# Reshaping a minibinder for a GNAT family acetyltransferase

Our target is a GNAT family N-acetyltransferase from Nitrobacteraceae.

Target sequence: MTLTVTTPAPAAAVLDLYSAAVVMKPLHAKAAILQCARSQSFLFEAAGVPIAATLLYPLDAERPGERLVELAFVCLPELRQHLVSLIRLAHLTRGTLAQNGPVRVRAHVRHDHRPGHRLAALCGMTLVGRVGAFDRYEFEGQPHDQLCQRGKIAFLGA

Starting binder: MSAAERVDEKVRELVSWIRSNGEDPRDWLAIVPLPISQKGDKRVMDKADELEREFGIDIVIAYYAN

Modelled complex:
Amino acid sequence: MTLTVTTPAPAAAVLDLYSAAVVMKPLHAKAAILQCARSQSFLFEAAGVPIAATLLYPLDAERPGERLVELAFVCLPELRQHLVSLIRLAHLTRGTLAQNGPVRVRAHVRHDHRPGHRLAALCGMTLVGRVGAFDRYEFEGQPHDQLCQRGKIAFLGA
Amino acid sequence: MSAAERVDEKVRELVSWIRSNGEDPRDWLAIVPLPISQKGDKRVMDKADELEREFGIDIVIAYYAN
Repeated sequence: MTLTVTTPAPAAAVLDLYSAAVVMKPLHAKAAILQCARSQSFLFEAAGVPIAATLLYPLDAERPGERLVELAFVCLPELRQHLVSLIRLAHLTRGTLAQNGPVRVRAHVRHDHRPGHRLAALCGMTLVGRVGAFDRYEFEGQPHDQLCQRGKIAFLGA
Repeated sequence: MSAAERVDEKVRELVSWIRSNGEDPRDWLAIVPLPISQKGDKRVMDKADELEREFGIDIVIAYYAN
């Protein structure tokens, strides 16, 4: 019931999620390990069981003063029971990512993967184009031009 | 104080504050950070589930590496 998040995500947990979500080949395992090592990462668990992971991989900037990150997301079907909490966290994260300057987050969703398109839209991303077999989504965060979506969210630190 | 007791205390303080402002805990999400060393303590998750049932508030436990 209660969702937990762990940061950074342990690489073993990310590999386990990839193995459960797709057929894992040795090349895929190497790629996943390298991606984890270079990314800011978050592991989502329900009742101690990993159900999803988010990786934010830095890309070479395309605009002066703007960070560009690639969002990779892997999940299991059990995530559907926690979509509201995940979406609220995504909107909170949107504002937090921009606190240290402009950031653009980019994701690629296979053209025929309808759940991925729906999730991207619910998380506030905008379709910006097509790259081969993928549709490209982005959102842009600015430190001063937008408040992140104000929900009723309390961070109970210290 | 155990991690579970800390979760209980912080969430109950939040609920009290929400209600004193004329708001409904069911509209709120509480994010409770804990050191990653506390990960795996089932008492934390049991407490969070109990609080969600009691107040209708949503809880996410966020484990951070130090």

Every structure and every change in binding here is a computer prediction, with nothing measured in the lab.

## 1. Position 63

We take the starting binder as our template and change Y to F at position 63. In the binder's second strand, Y63 rests against target T4 and T6 and pairs its backbone with target V5 and T7. Predicted binding stays about level, so we keep the template. F63 loses T6 but preserves the other contacts, which suggests that the hydroxyl contributes little.

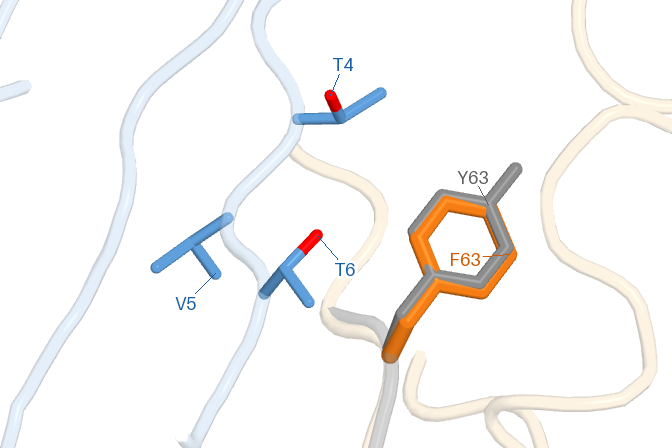
Y to F at position 63, with the old side chain gray, the new one orange, and target T4, V5 and T6 blue. Each close-up shows one of several predicted models, with close polar atoms joined by dashes; the text counts only contacts that most of the models share.

## 2. Position 48

Now take A to L at position 48, where the binder's second helix meets target T2. Next to the template, this variant is predicted to bind far worse. No reliable complex emerges, so we can only infer that leucine is too large for the space beside T2.

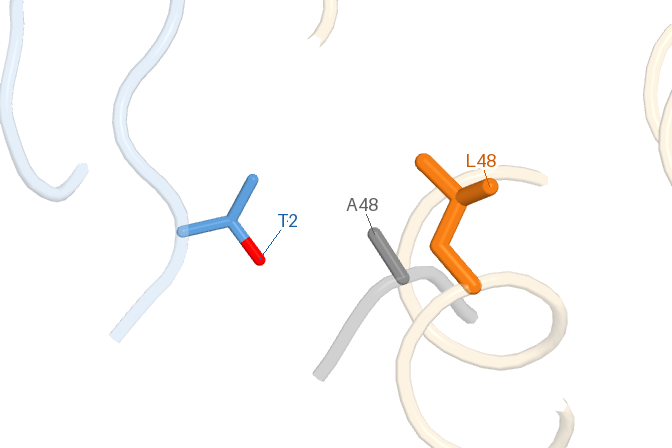
A to L at position 48, beside target T2.

## 3. Positions 14 and 27

Here we have L to K at position 14 and D to N at position 27. L14, in the binder's first helix, touches target A154 and L156. Binder loop residue D27 forms a salt bridge with target K152 and a backbone hydrogen bond to target R88.

Our calculations indicate that the pair disfavors complex formation. K14 keeps both neighbors, while N27 still touches K152 but loses both polar links. That loss could be responsible, as could placing a charge against nonpolar residues.

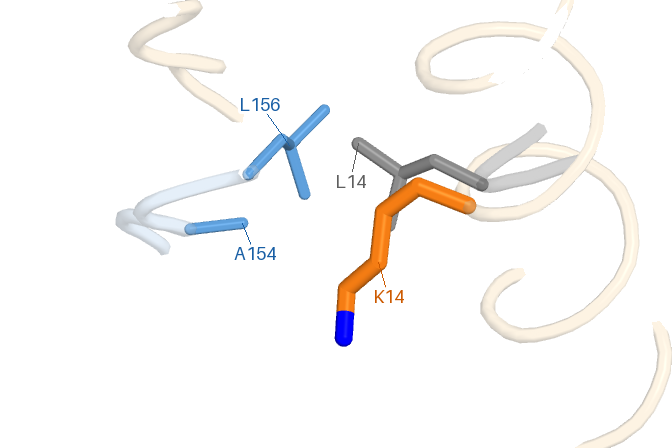
L to K at position 14, with target A154 and L156.

## 4. Positions 61 and 62

In the second strand, we change I to V at position 61 and A to K at position 62. I61 pairs its backbone with target L3 and V5 and leans on T4, while binder A62 only grazes V5. Relative to the template, the modelled association weakens sharply. There is no dependable structure to inspect. Lysine may sit badly beside a nonpolar valine, but we cannot separate the replacements.

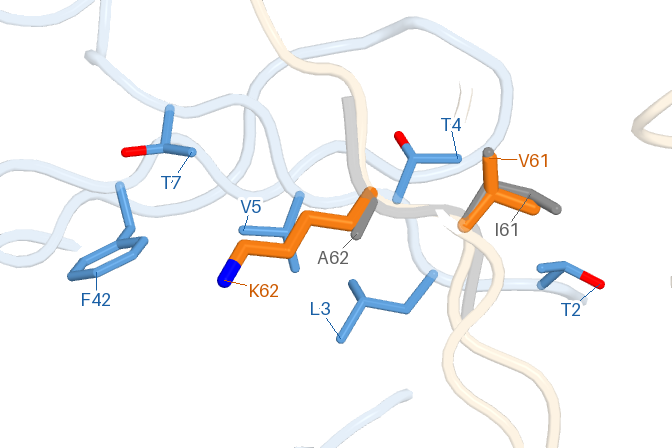
I to V at position 61 and A to K at position 62, with target L3, T4, V5 and F42.

## 5. Position 48

What about A to V at position 48, the alanine facing target T2? With valine in place, the binder is predicted to fall far short of the template, and it finds no convincing placement. Two larger side chains have now fared badly, suggesting that this helix needs to approach the target closely.

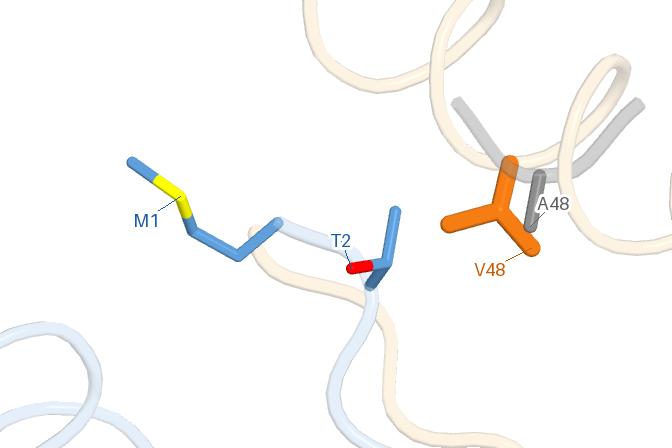
A to V at position 48, near target M1 and T2.

## 6. Position 61

Next comes I to R at position 61, which lies along target L3, T4 and V5. Computed binding drops. R61 keeps the backbone bond to V5 but loses L3 and T4, and binder I36 and M45 lose their packing on the target too. The long, charged side chain probably unsettles this whole edge.

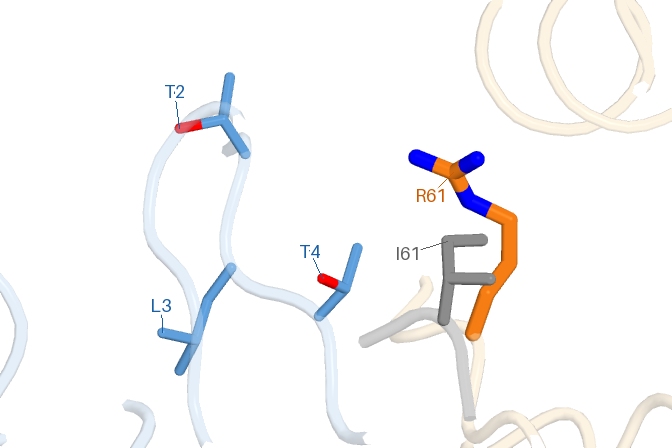
I to R at position 61, with target T2, L3 and T4.

## 7. Position 31

Turn to the binder's first strand and I to E at position 31. I31 nestles among target L89, I153 and F155, with backbone bonds to A154 and L156. Next to the template, this variant is expected to bind much worse. We get no trustworthy arrangement, plausibly because burying a carboxylate among hydrophobic residues strips away its water without offering a partner.

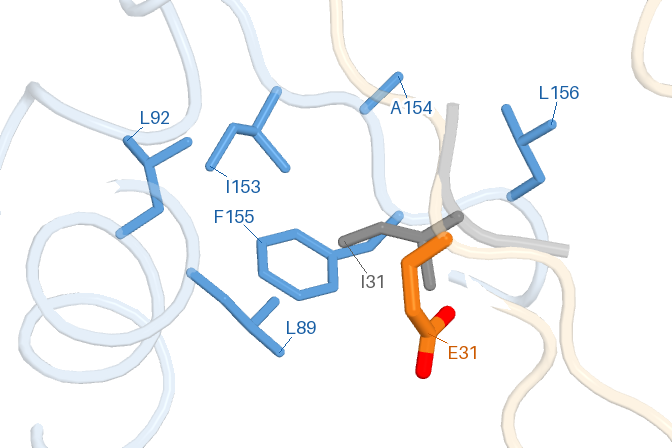
I to E at position 31, among target L89, L92, I153 and F155.

## 8. Positions 29 and 31

This variant combines L to Y at position 29 with I to V at position 31. Both strand residues touch target I153, with L29 also reaching target R88, and I31 target L89 and F155. The calculations say that the combination disfavors the complex.

Y29 adds a hydrogen bond to R88, but binder D27 loses its own. V31 gives up L89 and I153 and picks up target L92. Backbone pairing survives, so poorer side-chain fit is a likely cause.

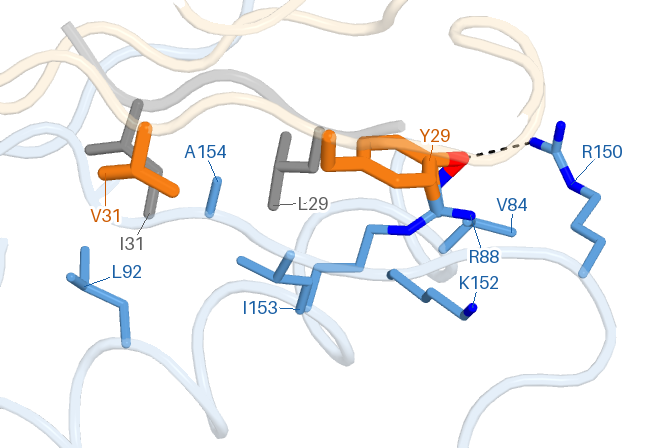
L to Y at position 29 and I to V at position 31, with target R88, L92 and I153.

## 9. Positions 10, 29, 32 and 49

Now we change K to L at position 10, L to I at position 29, V to L at position 32 and D to T at position 49. Binder K10 touches target L156, which binder V32 merely brushes. L29 lies against target R88 and I153, and D49 hydrogen-bonds to target T2.

Relative to the template, the predicted association is greatly weakened. Without a credible complex, contacts cannot tell us which replacement is responsible.

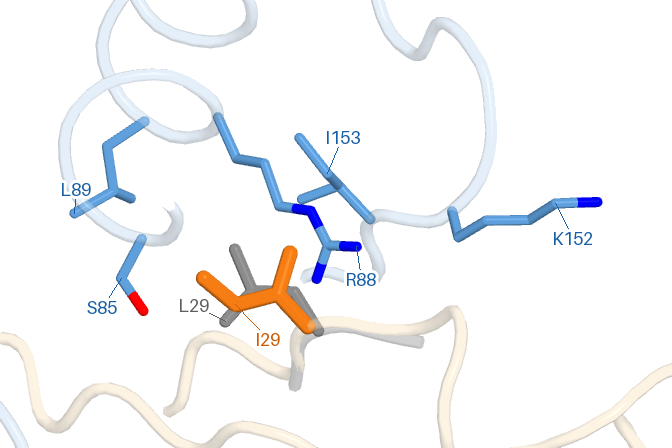
L to I at position 29, with target R88, L89 and I153.

## 10. Position 52

Consider E to K at position 52, in the second helix, where the glutamate touches and hydrogen-bonds to target T2. With lysine in place, the binder is predicted to outbind the template, and it becomes our new template.

K52 bonds to the backbone of target M1, while binder D58 trades its salt bridge with target R88 for a hydrogen bond to target S85. A long, flexible hydrogen-bond donor may suit the backbone at the start of the target chain.

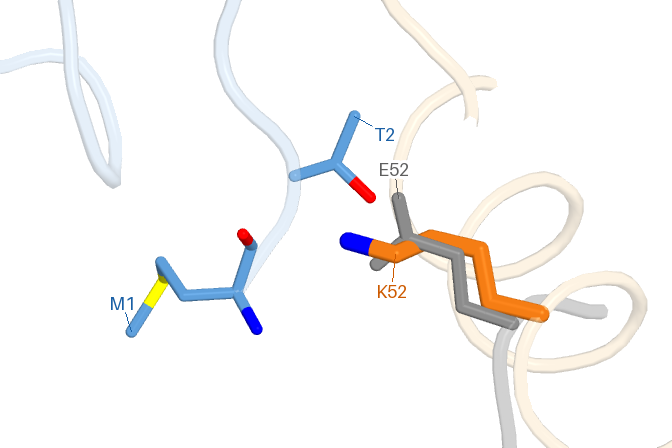
E to K at position 52, beside target M1 and T2.

## 11. Positions 21, 58, 63 and 65

We next change N to S at position 21, D to N at position 58, Y to W at position 63 and A to P at position 65. Binder N21 has no lasting target contact, D58 bonds to target S85, Y63 runs along target T4 through T7, and A65 pairs its backbone with T7.

Predicted binding drops steeply, leaving no reliable structure. Tryptophan might crowd the paired strands, but nothing here isolates it.

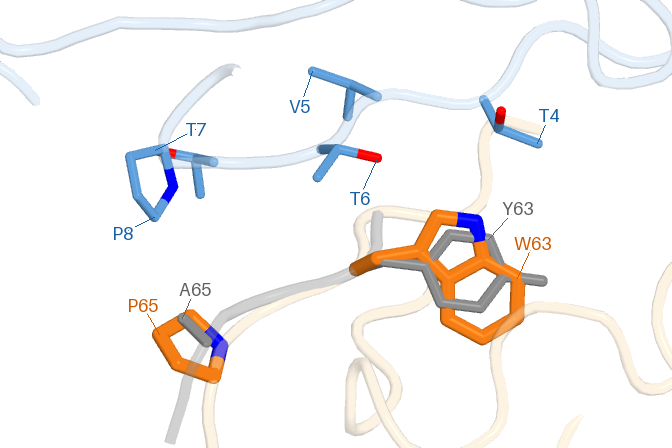
Y to W at position 63 and A to P at position 65, along target T4 through P8.

## 12. Positions 60 and 61

Here we make V to L at position 60 and I to F at position 61. V60 sits against target L3 and L89, and I61 pairs with target L3 and V5. Next to the template, the variant is computed to bind far worse. Its placement is uncertain, though added bulk could keep the two strands apart.

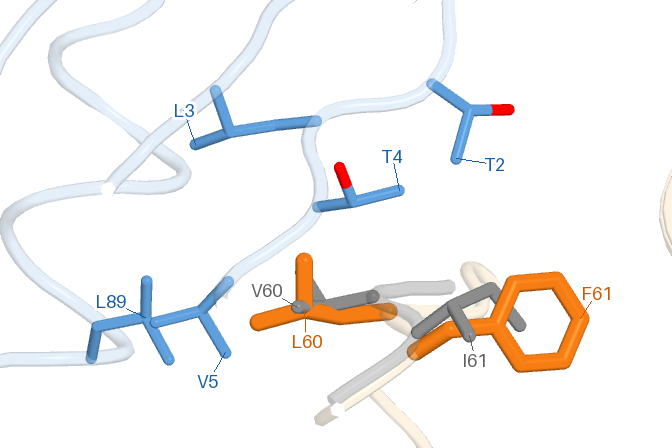
V to L at position 60 and I to F at position 61, with target L3, T4, V5 and L89.

## 13. Positions 14 and 61

Now take L to F at position 14, facing target A154 and L156, with I to P at position 61, backbone-bonded to target L3 and V5. Our calculations indicate that this strongly disfavors complex formation.

F14 keeps its neighbors. P61 touches target T2 and T4 and still bonds to V5, but both it and binder V60 lose L3. Proline has no amide hydrogen to donate, so broken strand pairing is a plausible explanation, although F14 may contribute.

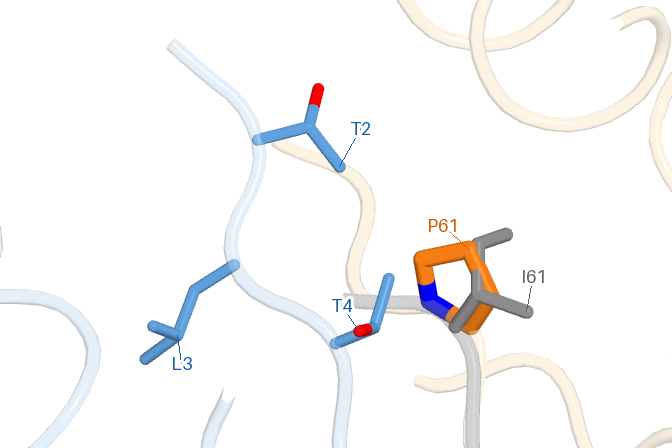
I to P at position 61, with target T2, L3 and T4.

## 14. Positions 27, 29, 45 and 60

This variant carries D to W at position 27, L to I at position 29, M to S at position 45 and V to T at position 60. Binder D27 and L29 both contact target R88, L29 and V60 share target L89, and M45 covers target T2 and T4.

Relative to the template, the modelled association is much weaker, and no bound arrangement is convincing. Serine and threonine may sacrifice nonpolar packing, but the cause remains open.

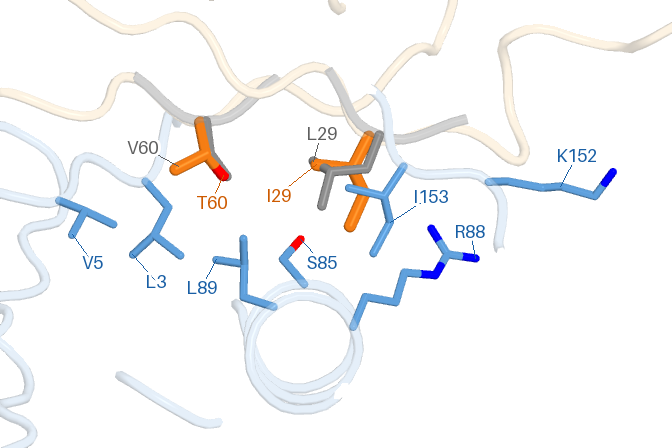
L to I at position 29 and V to T at position 60, with target L3, R88, L89 and I153.

## 15. Positions 23 and 31

Next are E to I at position 23 and I to M at position 31. E23, in a binder loop, forms a salt bridge with target K152, and I31 meets target L89, I153 and F155. With both replacements, the binder is expected to underperform the template.

I23 makes no stable contact, and M31 exchanges I153 for target L92. Either the missing charge pair or the shifted packing could explain the result.

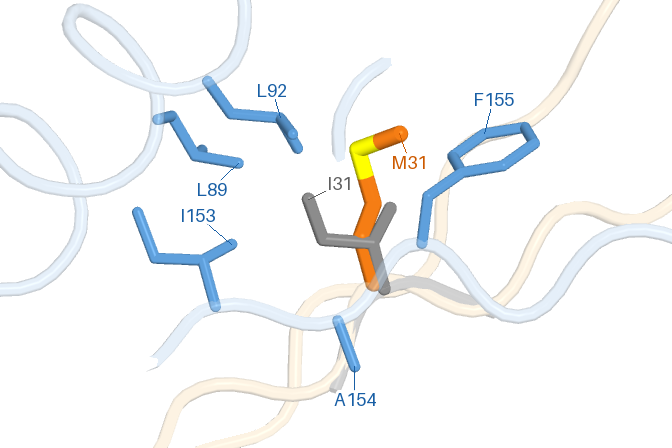
I to M at position 31, among target L89, L92, I153 and F155.

## 16. Positions 62 and 63

We now pair A to I at position 62 with Y to F at position 63. A62 scarcely reaches target V5, while Y63 rests on target T4 and T6. Predicted binding rises, and both replacements join K52 in the template.

I62 now packs against V5, and F63 keeps T4 and its backbone bonds. Since phenylalanine alone is about neutral in the first variant, the gain probably comes from isoleucine supplying a hydrophobic partner for V5.

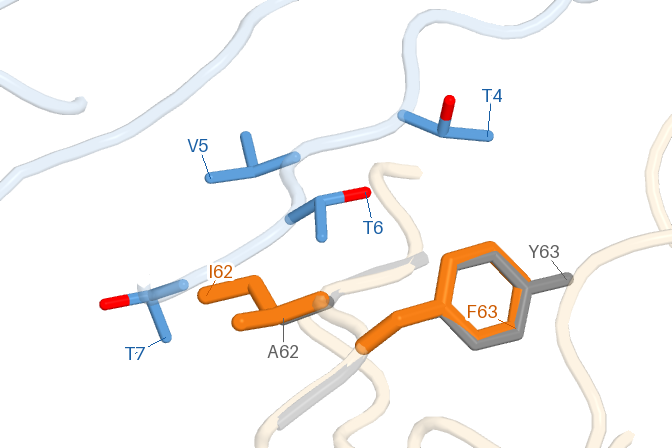
A to I at position 62 and Y to F at position 63, along target T4 through T7.

## 17. Positions 61 and 63

Take I to T at position 61 with F to Y at position 63. Both old residues touch target T4 and pair with that strand's backbone. Next to the template, this variant is predicted to bind worse.

Y63 keeps the same contacts, whereas T61 retains its backbone bonds but loses T4. Given the earlier tie between the two rings, threonine's polarity is the likelier cost.

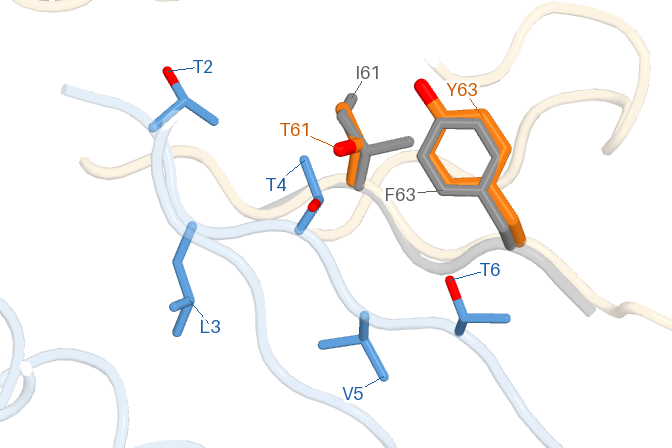
I to T at position 61 and F to Y at position 63, along target T2 through T6.

## 18. Positions 3, 33, 61 and 65

Here we change A to V at position 3, P to L at position 33, I to V at position 61 and A to P at position 65. Binder A3 has no regular partner, and P33 touches target F155, L156 and G157. I61 lies along target L3 through V5, and A65 bonds to target T7. Our calculations indicate that the set favors complex formation, so all four enter the template.

L33 gains a backbone bond to L156, and binder R6 and L34 now reach target A158, which binder V3 skims. V61 loses target T4 but stays paired, and P65 trades its bond for packing on target T7 and P8. Restoring an amide hydrogen at position 33 may extend the strand pairing, though no replacement can claim the credit alone. Notice that V61 and P65, both seen in losing variants, are tolerated in this company.

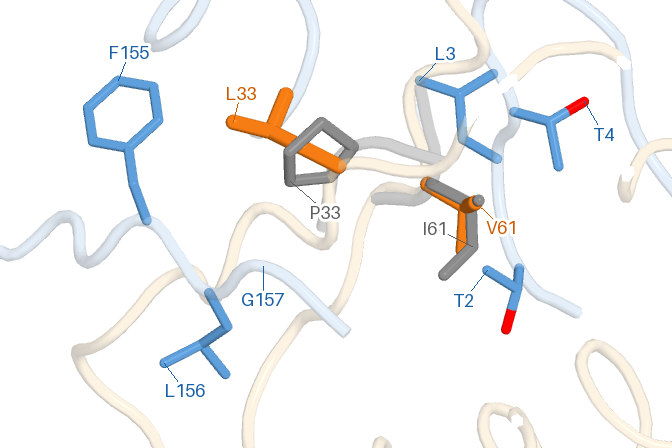
I to V at position 61 and P to L at position 33, with target T2 through T4 and F155 through G157.

## 19. Positions 7 and 8

In the binder's first helix, we make V to I at position 7 and D to E at position 8. V7 just brushes target A158, and D8 has no persistent contact. The predicted association is essentially unaltered, so the template stays. Both new side chains remain peripheral, probably explaining the tie despite a few shifted contacts elsewhere.

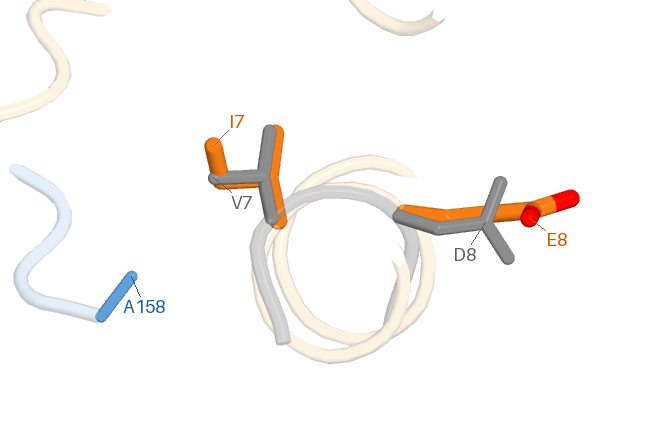
V to I at position 7 and D to E at position 8, with target A158.

## What this target wants

Our overall best is variant 18, predicted to bind far better than the starting design. It carries V3, L33, K52, V61, I62, F63 and P65.

Final binder: MSVAERVDEKVRELVSWIRSNGEDPRDWLAIVLLPISQKGDKRVMDKADELKREFGIDIVVIFYPN

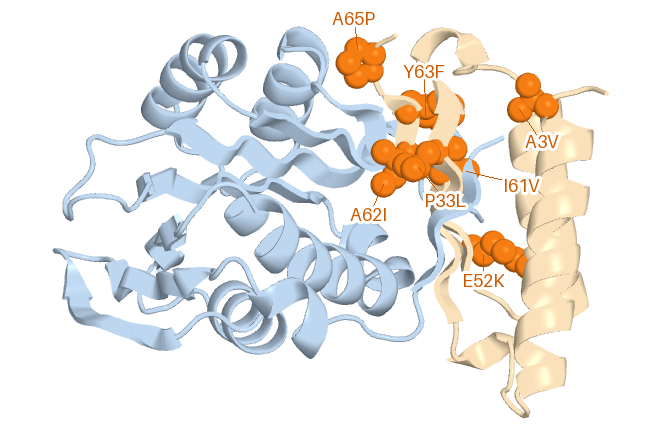
The whole final complex, with the target pale blue, the binder pale orange, and side chains that differ from the start as orange spheres.

The predictions favor a binder that pairs a strand with each end of the target chain. Binder positions 29, 31 and 33 follow target K152 through L156, while positions 61 and 63 follow target L3 through T7.

Along those strands, they favor closely fitted hydrophobic side chains: leucine at 29 and 33, isoleucine at 31 and 62, valine at 60, valine or isoleucine at 61, and phenylalanine or tyrosine at 63. Around them, they favor a small alanine at 48 and a lysine at 52, and the best design retains the polar contacts of binder D27, K39 and D49.

They argue against bulk at 48 and against glutamate at 31 or arginine at 61. Less certainly, because those replacements come in groups, they also discourage proline or threonine at 61, lysine at 62, and removing the binder's acidic residues near target K152.